The target is ribosomal protein L35Ae, a 50S subunit protein from the archaeon Candidatus Lokiarchaeota. The site in question is made mostly of strands and loops, and the binder is a nanobody, numbered sequentially rather than by an antibody scheme.

Target sequence: MSDIVIGLKGSIVNYRMSKKIIHPRFSILMFDGITTRTDAGKKLLGHTVHWTTSSGKVMKGKITRVHGNNGAVCAHFKDGGLPGQAFGTKVTIVK

Starting nanobody: QVQLVESGGGLVQPGRSLRLSCAASGYSGIIPIMAWYRQAPGKQRELVASINKYGNTYYADSVKGRFTISRDNGKNTVYLQMNSLKPEDTAVYYCNVFGSNYWGQGTQVTVSS

Predicted starting complex, target first:
């Protein structure tokens, strides 16, 4: 049974970072209703997300990794990292 | 092993303020992202706020403008200033190293007249 997540909203929580550096093209996202590592892996990996700037430009990201045990994921924005003001704003799964 | 100890909870009237603190010990270096969650009876634990070691913050919509997260990197301590408290803020508040299974014991916040 497929799980349809197109249209699902998520929040931008932070950049991915190690103890020493920020990885600015990777953002940590949390999606509505996805609260476990298993669900994040099964339902979210491989999907494309959109974040829209205030000027209407679309930033495209791909969910590439599960982050931690609580449902968070990392998305790679290869066209450029999201700005810090994106924190707390929404992304949408589009494919 | 990382230990997290929350403090500052209590019973307050609506409109009042509380300040929560959480001290982390046993972590090597500066914790990248520290977070506050809360869990009300019968509800799932929800992310309230987070802050990374550079000071970038996230707030849930329900608390934006009322709650402020801050941290002291030298002590691996995170704070939550909670202003204009409402009955719906009643919950156990938990400190967490974001993404990990390291949780504090929780501190109760009760907002009631």
């Amino acid at each position: 049974m497929s799980d349809i997540v197109i249209g699902l909203k998520g929040s931008i929580v932070n950049y991915r970072m190690s103890k020493k550096i920020i990885h600015p093209r990777f953002s940590i996202l949390m999606f509505d209703g996805i609260t476990t590592r298993t669900d994040a892996g099964k339902k979210l990996l491989g999907h494309t997300v959109h974040w829209t700037t205030s000027s209407g430009k679309v930033m495209k990201g791909k969910i590439t990794r599960v982050h931690g045990n609580n449902g968070a994921v990392c998305a790679h924005f290869k066209d450029g990292g999201l700005p810090g003001q994106a924190f707390g704003t929404k992304v949408t799964i589009v494919k | 092993q990382v230990q997290l100890v929350e403090s500052g909870g209590g019973l307050v009237q609506p409109g009042r303020s509380l300040r929560l603190s959480c001290a982390a010990s046993g972590y090597s270096g500066i914790i990248p992202i520290m977070a506050w969650y809360r869990q009300a009876p019968g509800k799932q634990r929800e992310l309230v706020a987070s802050i990374n070691k550079y000071g970038n913050t996230y707030y849930a919509d329900s608390v934006k403008g009322r709650f402020t997260i801050s941290r002291d990197n030298g002590k691996n301590t995170v704070y939550l200033q909670m202003n204009s408290l409402k009955p719906e803020d009643t919950a156990v508040y938990y400190c967490n190293v974001f993404g990990s299974n390291y949780w504090g014991q929780g501190t109760q916040v009760t907002v009631s007249s």

Nothing here is measured in a lab: structures and outcomes alike come from a computer model's assessment of the interface. Each variant makes substitutions in the running best and is compared with it. The first running best is the starting nanobody, which the model cannot place reliably on the target.

## Variant 1

What does S28R + T57L + G99I, one substitution in each CDR, do?

Prediction: The modelled interaction gets weaker. Neither this variant nor the start has a dependable position on the target, so contacts cannot explain the difference. The start remains the running best.

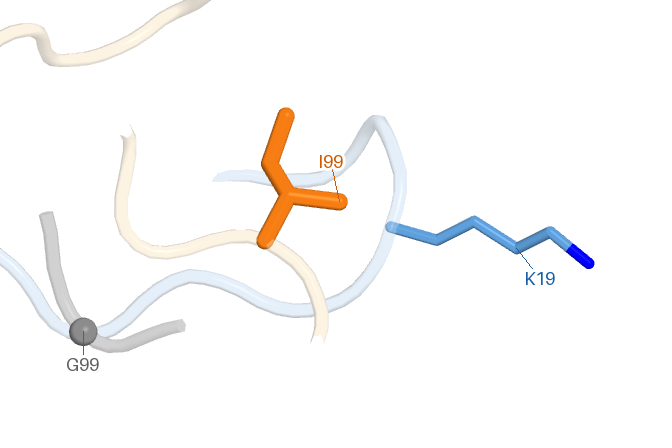
G99I near target Lys19, with the old binder laid onto the new pose; old side chains are gray, new ones orange and target residues blue. Here and below, any dashes link polar atoms that lie close in one sampled model; some don't hold up in repeat predictions, and the text doesn't count them.

## Variant 2

What happens with K53Y in CDR2?

Prediction: The modelled interaction gets much stronger, and K53Y is carried forward. The nanobody now adopts a defined pose, with its Tyr53 against target Lys20. A ring can lie along a lysine's hydrocarbon stem, whereas the old lysine may have been repelled by the like charge.

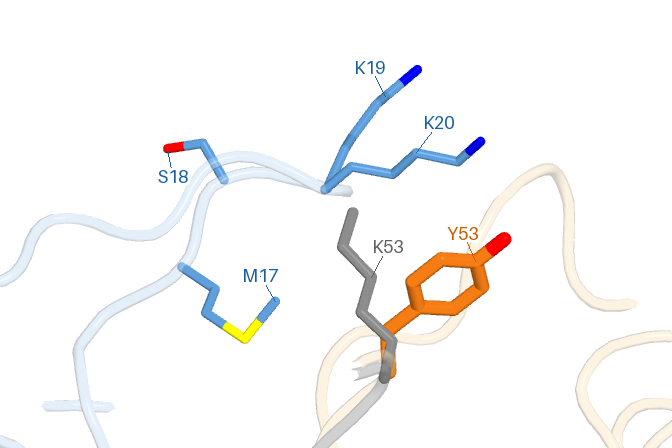
K53Y with target Met17, Ser18, Lys19 and Lys20.

## Variant 3

How does Y53N + Y58R, both in CDR2, fare?

Prediction: The modelled interaction weakens sharply, and the pose becomes uncertain. Binder Tyr53 lay against target Lys20, and binder Tyr58 covered target Ser11, Val13 and Gly88. Losing either ring's broad surface could be responsible, so both tyrosines stay.

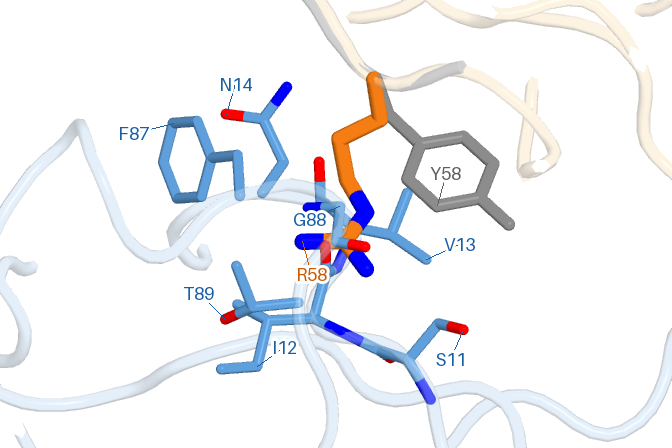
Y58R near target Ser11, Val13, Phe87 and Gly88, with the variant laid onto the earlier pose.

## Variant 4

What follows from F98R + G99F in CDR3?

Prediction: The modelled interaction is much weaker, with no reliable placement. Binder Phe98 sat among target Val13, Ile28, Met30, His67 and Ala72, a largely hydrophobic pocket ill suited to a charge. Binder Gly99 made a backbone-to-backbone hydrogen bond with target Asn69, which a bulky ring might disturb. The two effects cannot be separated.

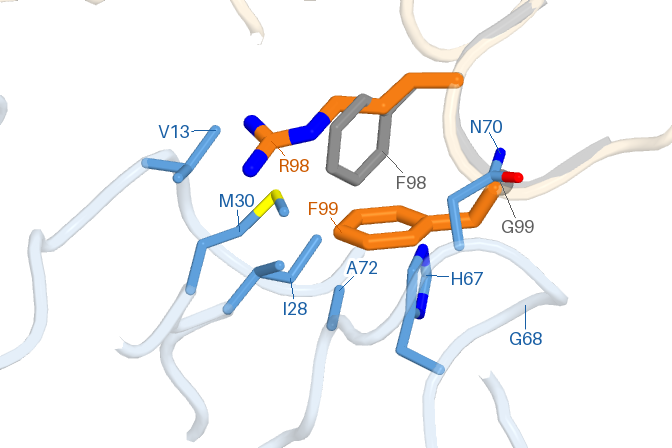
F98R + G99F near target Val13, Ile28, Met30 and His67, with the variant laid onto the earlier pose.

## Variant 5

What about N56M + T57A in CDR2?

Prediction: The modelled interaction gets stronger, making this the running best. Binder Asn56 touched target Phe87; Met56 reaches target Tyr15 as well, and its backbone hydrogen-bonds to target Asn14. Binder position 57 only grazes that same Phe87, before and after. A flexible, nonpolar methionine plausibly suits these aromatic neighbours, though it is not tested alone.

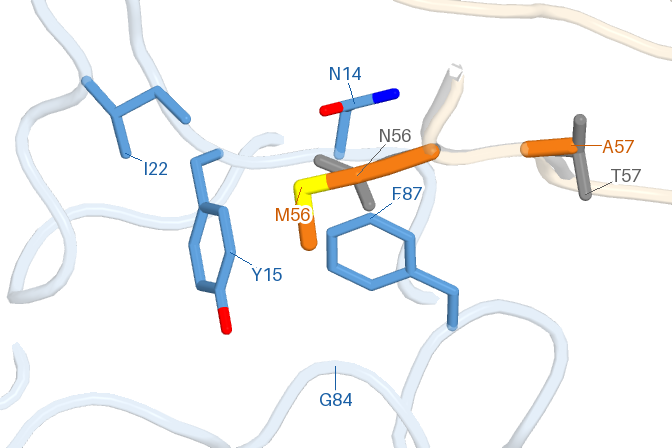
N56M + T57A with target Asn14, Tyr15 and Phe87.

## Variant 6

What does Y54W do in CDR2?

Prediction: It makes the modelled interaction much weaker and is dropped. Binder Tyr54 rested on target Met17, Lys20 and Ile22 and hydrogen-bonded to the Lys20 backbone. Tryptophan loses that bond and the Met17 contact, although binder Ile33 now touches target Met17. The larger ring may fit this spot poorly.

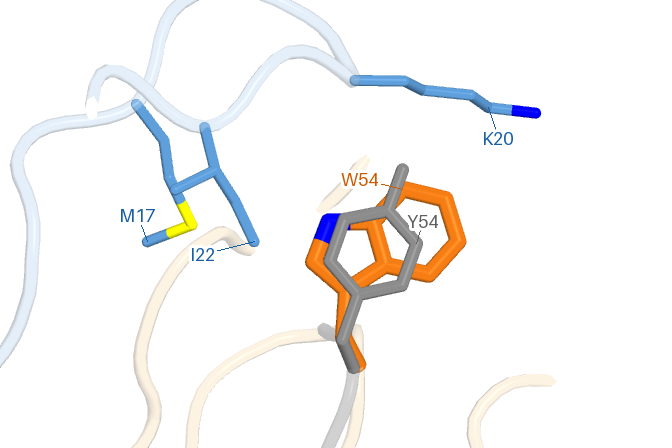
Y54W with target Met17, Lys20 and Ile22.

## Variant 7

And Y54F at the same position?

Prediction: The modelled interaction gets weaker. Binder Phe54 keeps the contacts with target Met17, Lys20 and Ile22, but has no hydroxyl to bond with the Lys20 backbone. This suggests that, in this design, the position benefits from a polar group. Tyr54 stays.

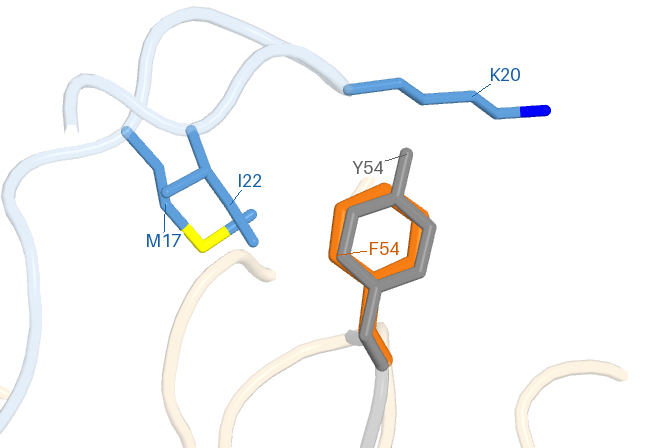
Y54F with target Met17, Lys20 and Ile22.

## Variant 8

What is the effect of I33R in CDR1?

Prediction: A large weakening of the modelled interaction follows, and the model is no longer sure where the nanobody sits. Binder Ile33 leaned on target Asn14, where a long, charged arginine probably lacks room. The running best stands.

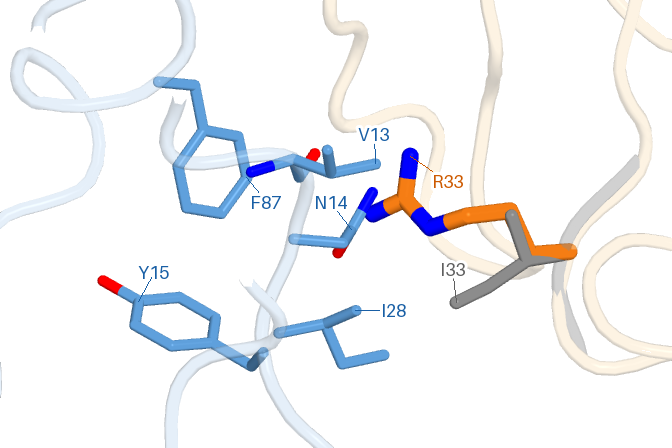
I33R near target Val13, Asn14 and Tyr15, with the variant laid onto the earlier pose.

## Variant 9

How does G99A in CDR3 turn out?

Prediction: The modelled interaction gets much weaker, so glycine stays. Binder Ala99 keeps the backbone hydrogen bond with target Asn69 and adds contact with target His67, while binder Gln44 gains a hydrogen bond to target Thr35. These contacts do not explain the loss; perhaps the loop needs a backbone shape that glycine adopts more easily.

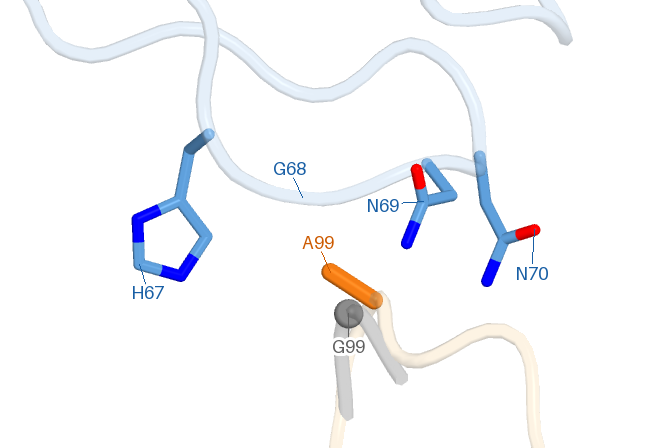
G99A with target His67, Gly68, Asn69 and Asn70.

## Variant 10

What happens with S50Y in CDR2?

Prediction: The modelled interaction becomes far weaker, and the pose is in doubt. Binder Ser50 only brushed target Val13 and Asn14, but light contact need not mean spare room. Tyrosine is probably too large this near the target strand, and it is not kept.

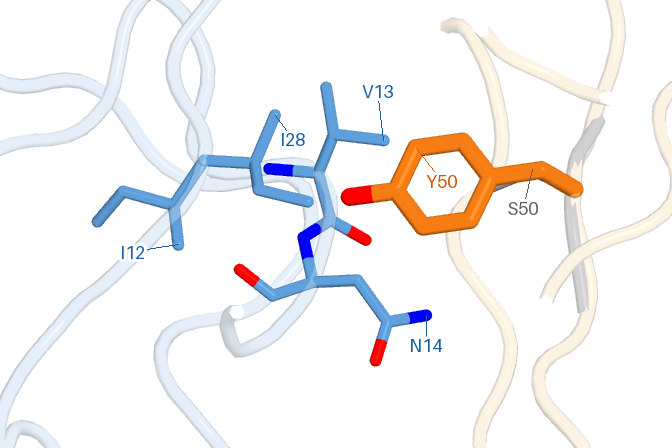
S50Y near target Val13 and Asn14, with the variant laid onto the earlier pose.

## Variant 11

What does Y53I + Y54I do in CDR2?

Prediction: It greatly weakens the modelled interaction, leaving no trustworthy pose. Both binder tyrosines touched target Lys20, and Tyr54 also met target Met17 and Ile22. Branched isoleucines offer neither flat faces nor hydrogen-bonding side chains, so hydrophobicity alone seems insufficient for this pair. The tyrosines remain.

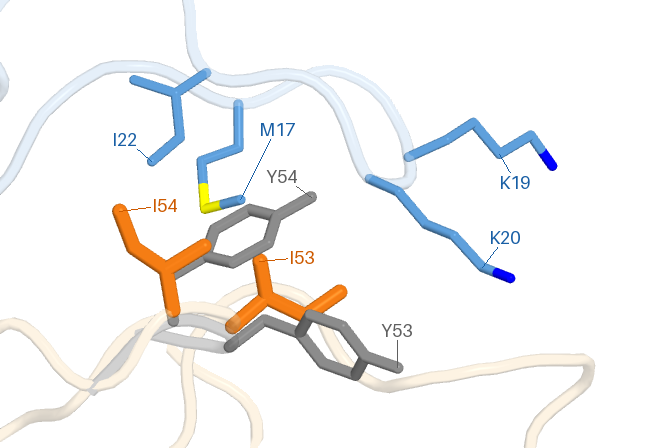
Y53I + Y54I with target Met17, Lys19, Lys20 and Ile22.

## Variant 12

How does S28E + Y54N + N101R, spanning all three CDRs, fare?

Prediction: The modelled interaction is much weaker, and the variant cannot be placed with confidence. Binder Ser28 had no consistent partner, binder Tyr54 lay against target Met17, Lys20 and Ile22, and binder Asn101 touched target Asn69. With two new charges and a ring removed, no single cause stands out. None is kept.

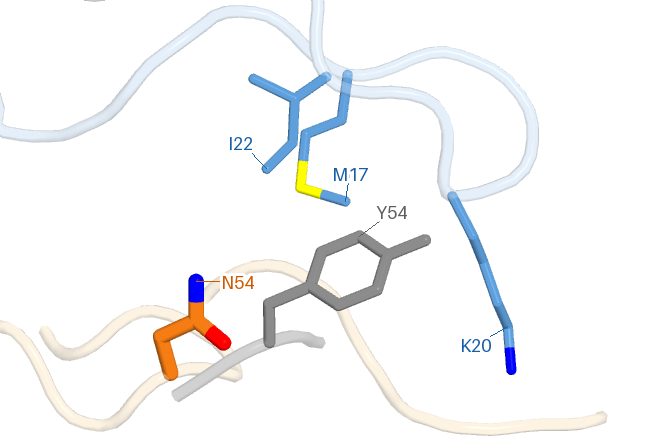
Y54N with target Met17, Lys20 and Ile22.

## Variant 13

What about G29L + I30N + Y54N, in CDR1 and CDR2?

Prediction: The modelled interaction weakens, and the running best stands. Binder position 29 still has no lasting contact, and binder Asn30 touches target Lys20 as isoleucine did. Binder Asn54 keeps the bond to the target Lys20 backbone and the Ile22 contact, but no longer lies against Met17 or Lys20. Binder Met56 also loses its backbone bond to target Asn14. Which substitution is responsible is unclear.

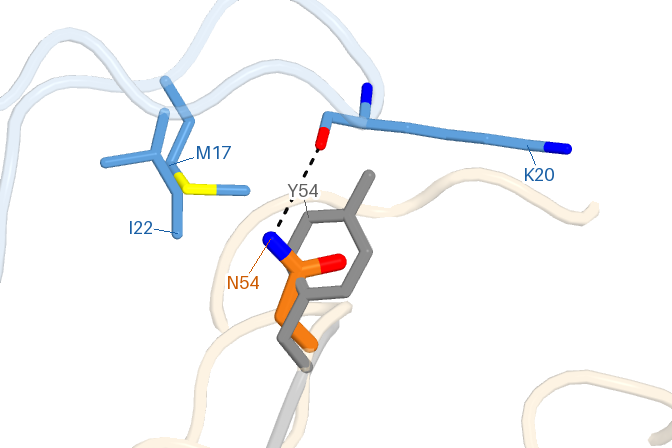
Y54N with target Met17, Lys20 and Ile22.

## Variant 14

What is the effect of F98W in CDR3?

Prediction: The modelled interaction gets far weaker, and no clear pose survives. Tryptophan is aromatic like binder Phe98, but the pocket formed by target Val13, Ile28, Met30, His67 and Ala72 is probably too tight for it. Phenylalanine is retained.

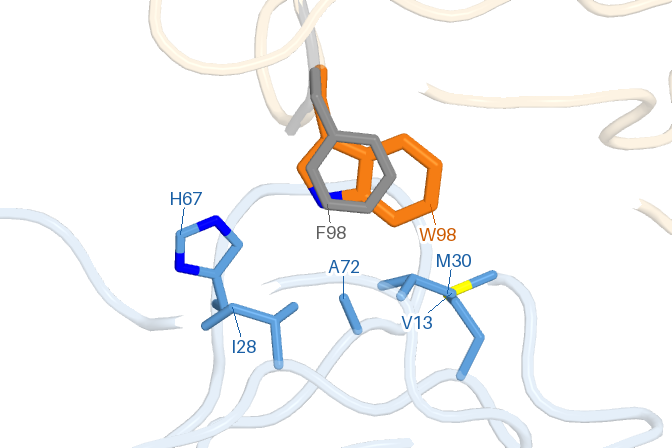
F98W with target Val13, Ile28, Met30, His67 and Ala72.

## Variant 15

What follows from I30H + Y53P, in CDR1 and CDR2?

Prediction: A much weaker modelled interaction results. Binder positions 30 and 53 both leave target Lys20, with Pro53 touching target Met17 instead. Binder Tyr54 also stops resting on that lysine, and binder Met56 loses its backbone bond to target Asn14. Proline may reshape CDR2, though histidine could contribute. Both are dropped.

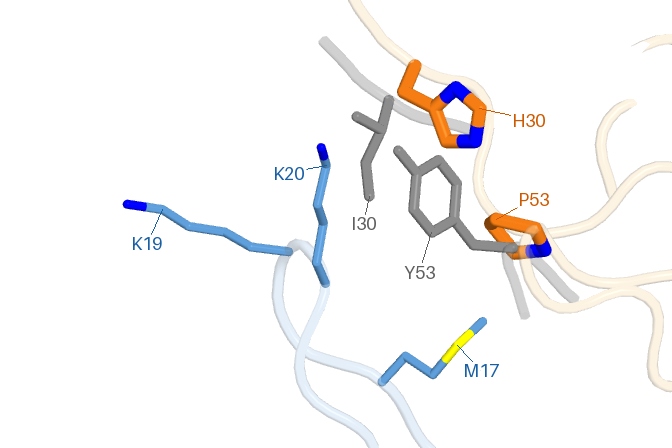
I30H + Y53P with target Met17, Lys19 and Lys20.

## Variant 16

How does N52F + N96L, in CDR2 and CDR3, turn out?

Prediction: The modelled interaction weakens greatly, and its geometry becomes uncertain. Binder Asn52 hydrogen-bonded to target Asn14 and touched target Met17, while binder Asn96 only skimmed target Asn70. Phenylalanine adds bulk and cannot make that bond, a plausible but unisolated cause. Both asparagines stay.

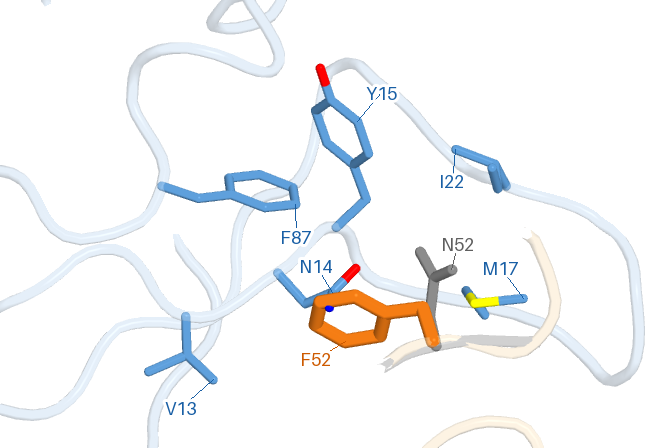
N52F near target Asn14, Tyr15 and Met17, with the variant laid onto the earlier pose.

## Variant 17

What does I30N + M34W + S50T, in CDR1 and CDR2, do?

Prediction: The modelled interaction gets stronger, and all three are carried forward. Where binder Ser50 made only glancing contact, Thr50 hydrogen-bonds to target Asn14 and the target Val13 backbone. Binder Asn30 still touches target Lys20, and binder position 34 has no regular partner before or after. Binder Ile33 gains target Met17, while binder Tyr58 trades target Ser11 for Phe87. Threonine's methyl may help orient its hydroxyl, but the credit belongs to the set.

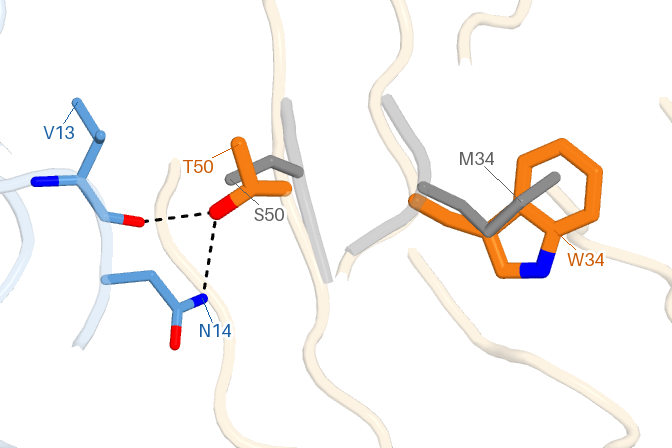
S50T + M34W with target Val13 and Asn14.

## Variant 18

What happens with Y54N alone in CDR2?

Prediction: The modelled interaction is about unchanged, and the running best keeps Tyr54. Binder Asn54 retains only the contact with target Ile22, giving up Met17, Lys20 and the backbone hydrogen bond. Binder Tyr53 also loses a hydrogen bond it had acquired to target Lys20. The contacts do not explain this tolerance, but the tyrosine's interactions appear dispensable in this design.

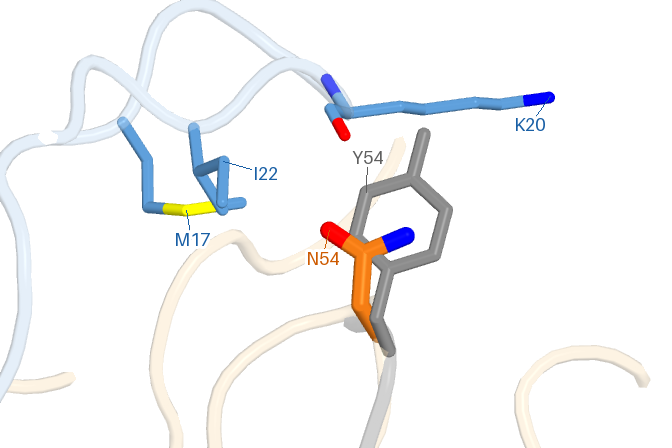
Y54N with target Met17, Lys20 and Ile22.

## Variant 19

How does Y58F + F98V + G99A, in CDR2 and CDR3, fare?

Prediction: The modelled interaction is far weaker, with no settled pose, and the variant is dropped. Binder Tyr58, which lay on target Val13, Phe87 and Gly88, loses its hydroxyl, and valine probably underfills the pocket that held binder Phe98. G99A, at the backbone link to target Asn69, was already costly alone, so the other two cannot be judged separately.

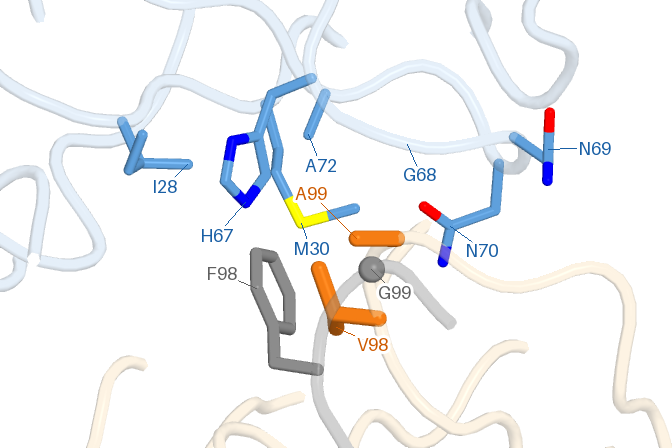
F98V + G99A with target Ile28, Met30, His67 and Asn69.

## The overall best

Variant 17 is the overall best, differing from the start by I30N + M34W + S50T + K53Y + N56M + T57A. Its modelled interaction is much stronger than the start's, and its interface is predicted with confidence.

Final nanobody: QVQLVESGGGLVQPGRSLRLSCAASGYSGNIPIWAWYRQAPGKQRELVATINYYGMAYYADSVKGRFTISRDNGKNTVYLQMNSLKPEDTAVYYCNVFGSNYWGQGTQVTVSS

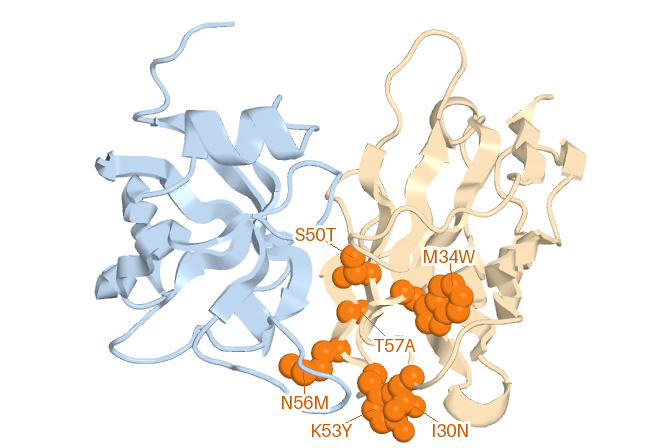
The whole final complex, with the target pale blue, the binder pale orange and side chains that differ from the start as orange spheres.

## What does this target want from a binder?

The predictions favor an interface carried by CDR2 and anchored by CDR3. Binder Phe98 fills the pocket of target Val13, Ile28, Met30, His67 and Ala72, with Gly99 beside it bonding to the target Asn69 backbone.

Along target Val13 and Asn14, they favor small hydrogen-bonding side chains, binder Thr50 and Asn52, flanked by nonpolar Ile33 and framework Leu47. Binder Met56 and Tyr58 supply broader surfaces near target Phe87.

At target Lys20, they favor binder Tyr53, the clearest single gain. Binder position 54 does well with tyrosine, though asparagine does about as well in the final design; phenylalanine and tryptophan did worse in an earlier one.

The predictions argue against lysine at binder position 53, arginine at 33, a bulky ring at 50, tryptophan at 98 and even alanine at 99. Whether any of these designs really binds remains unknown.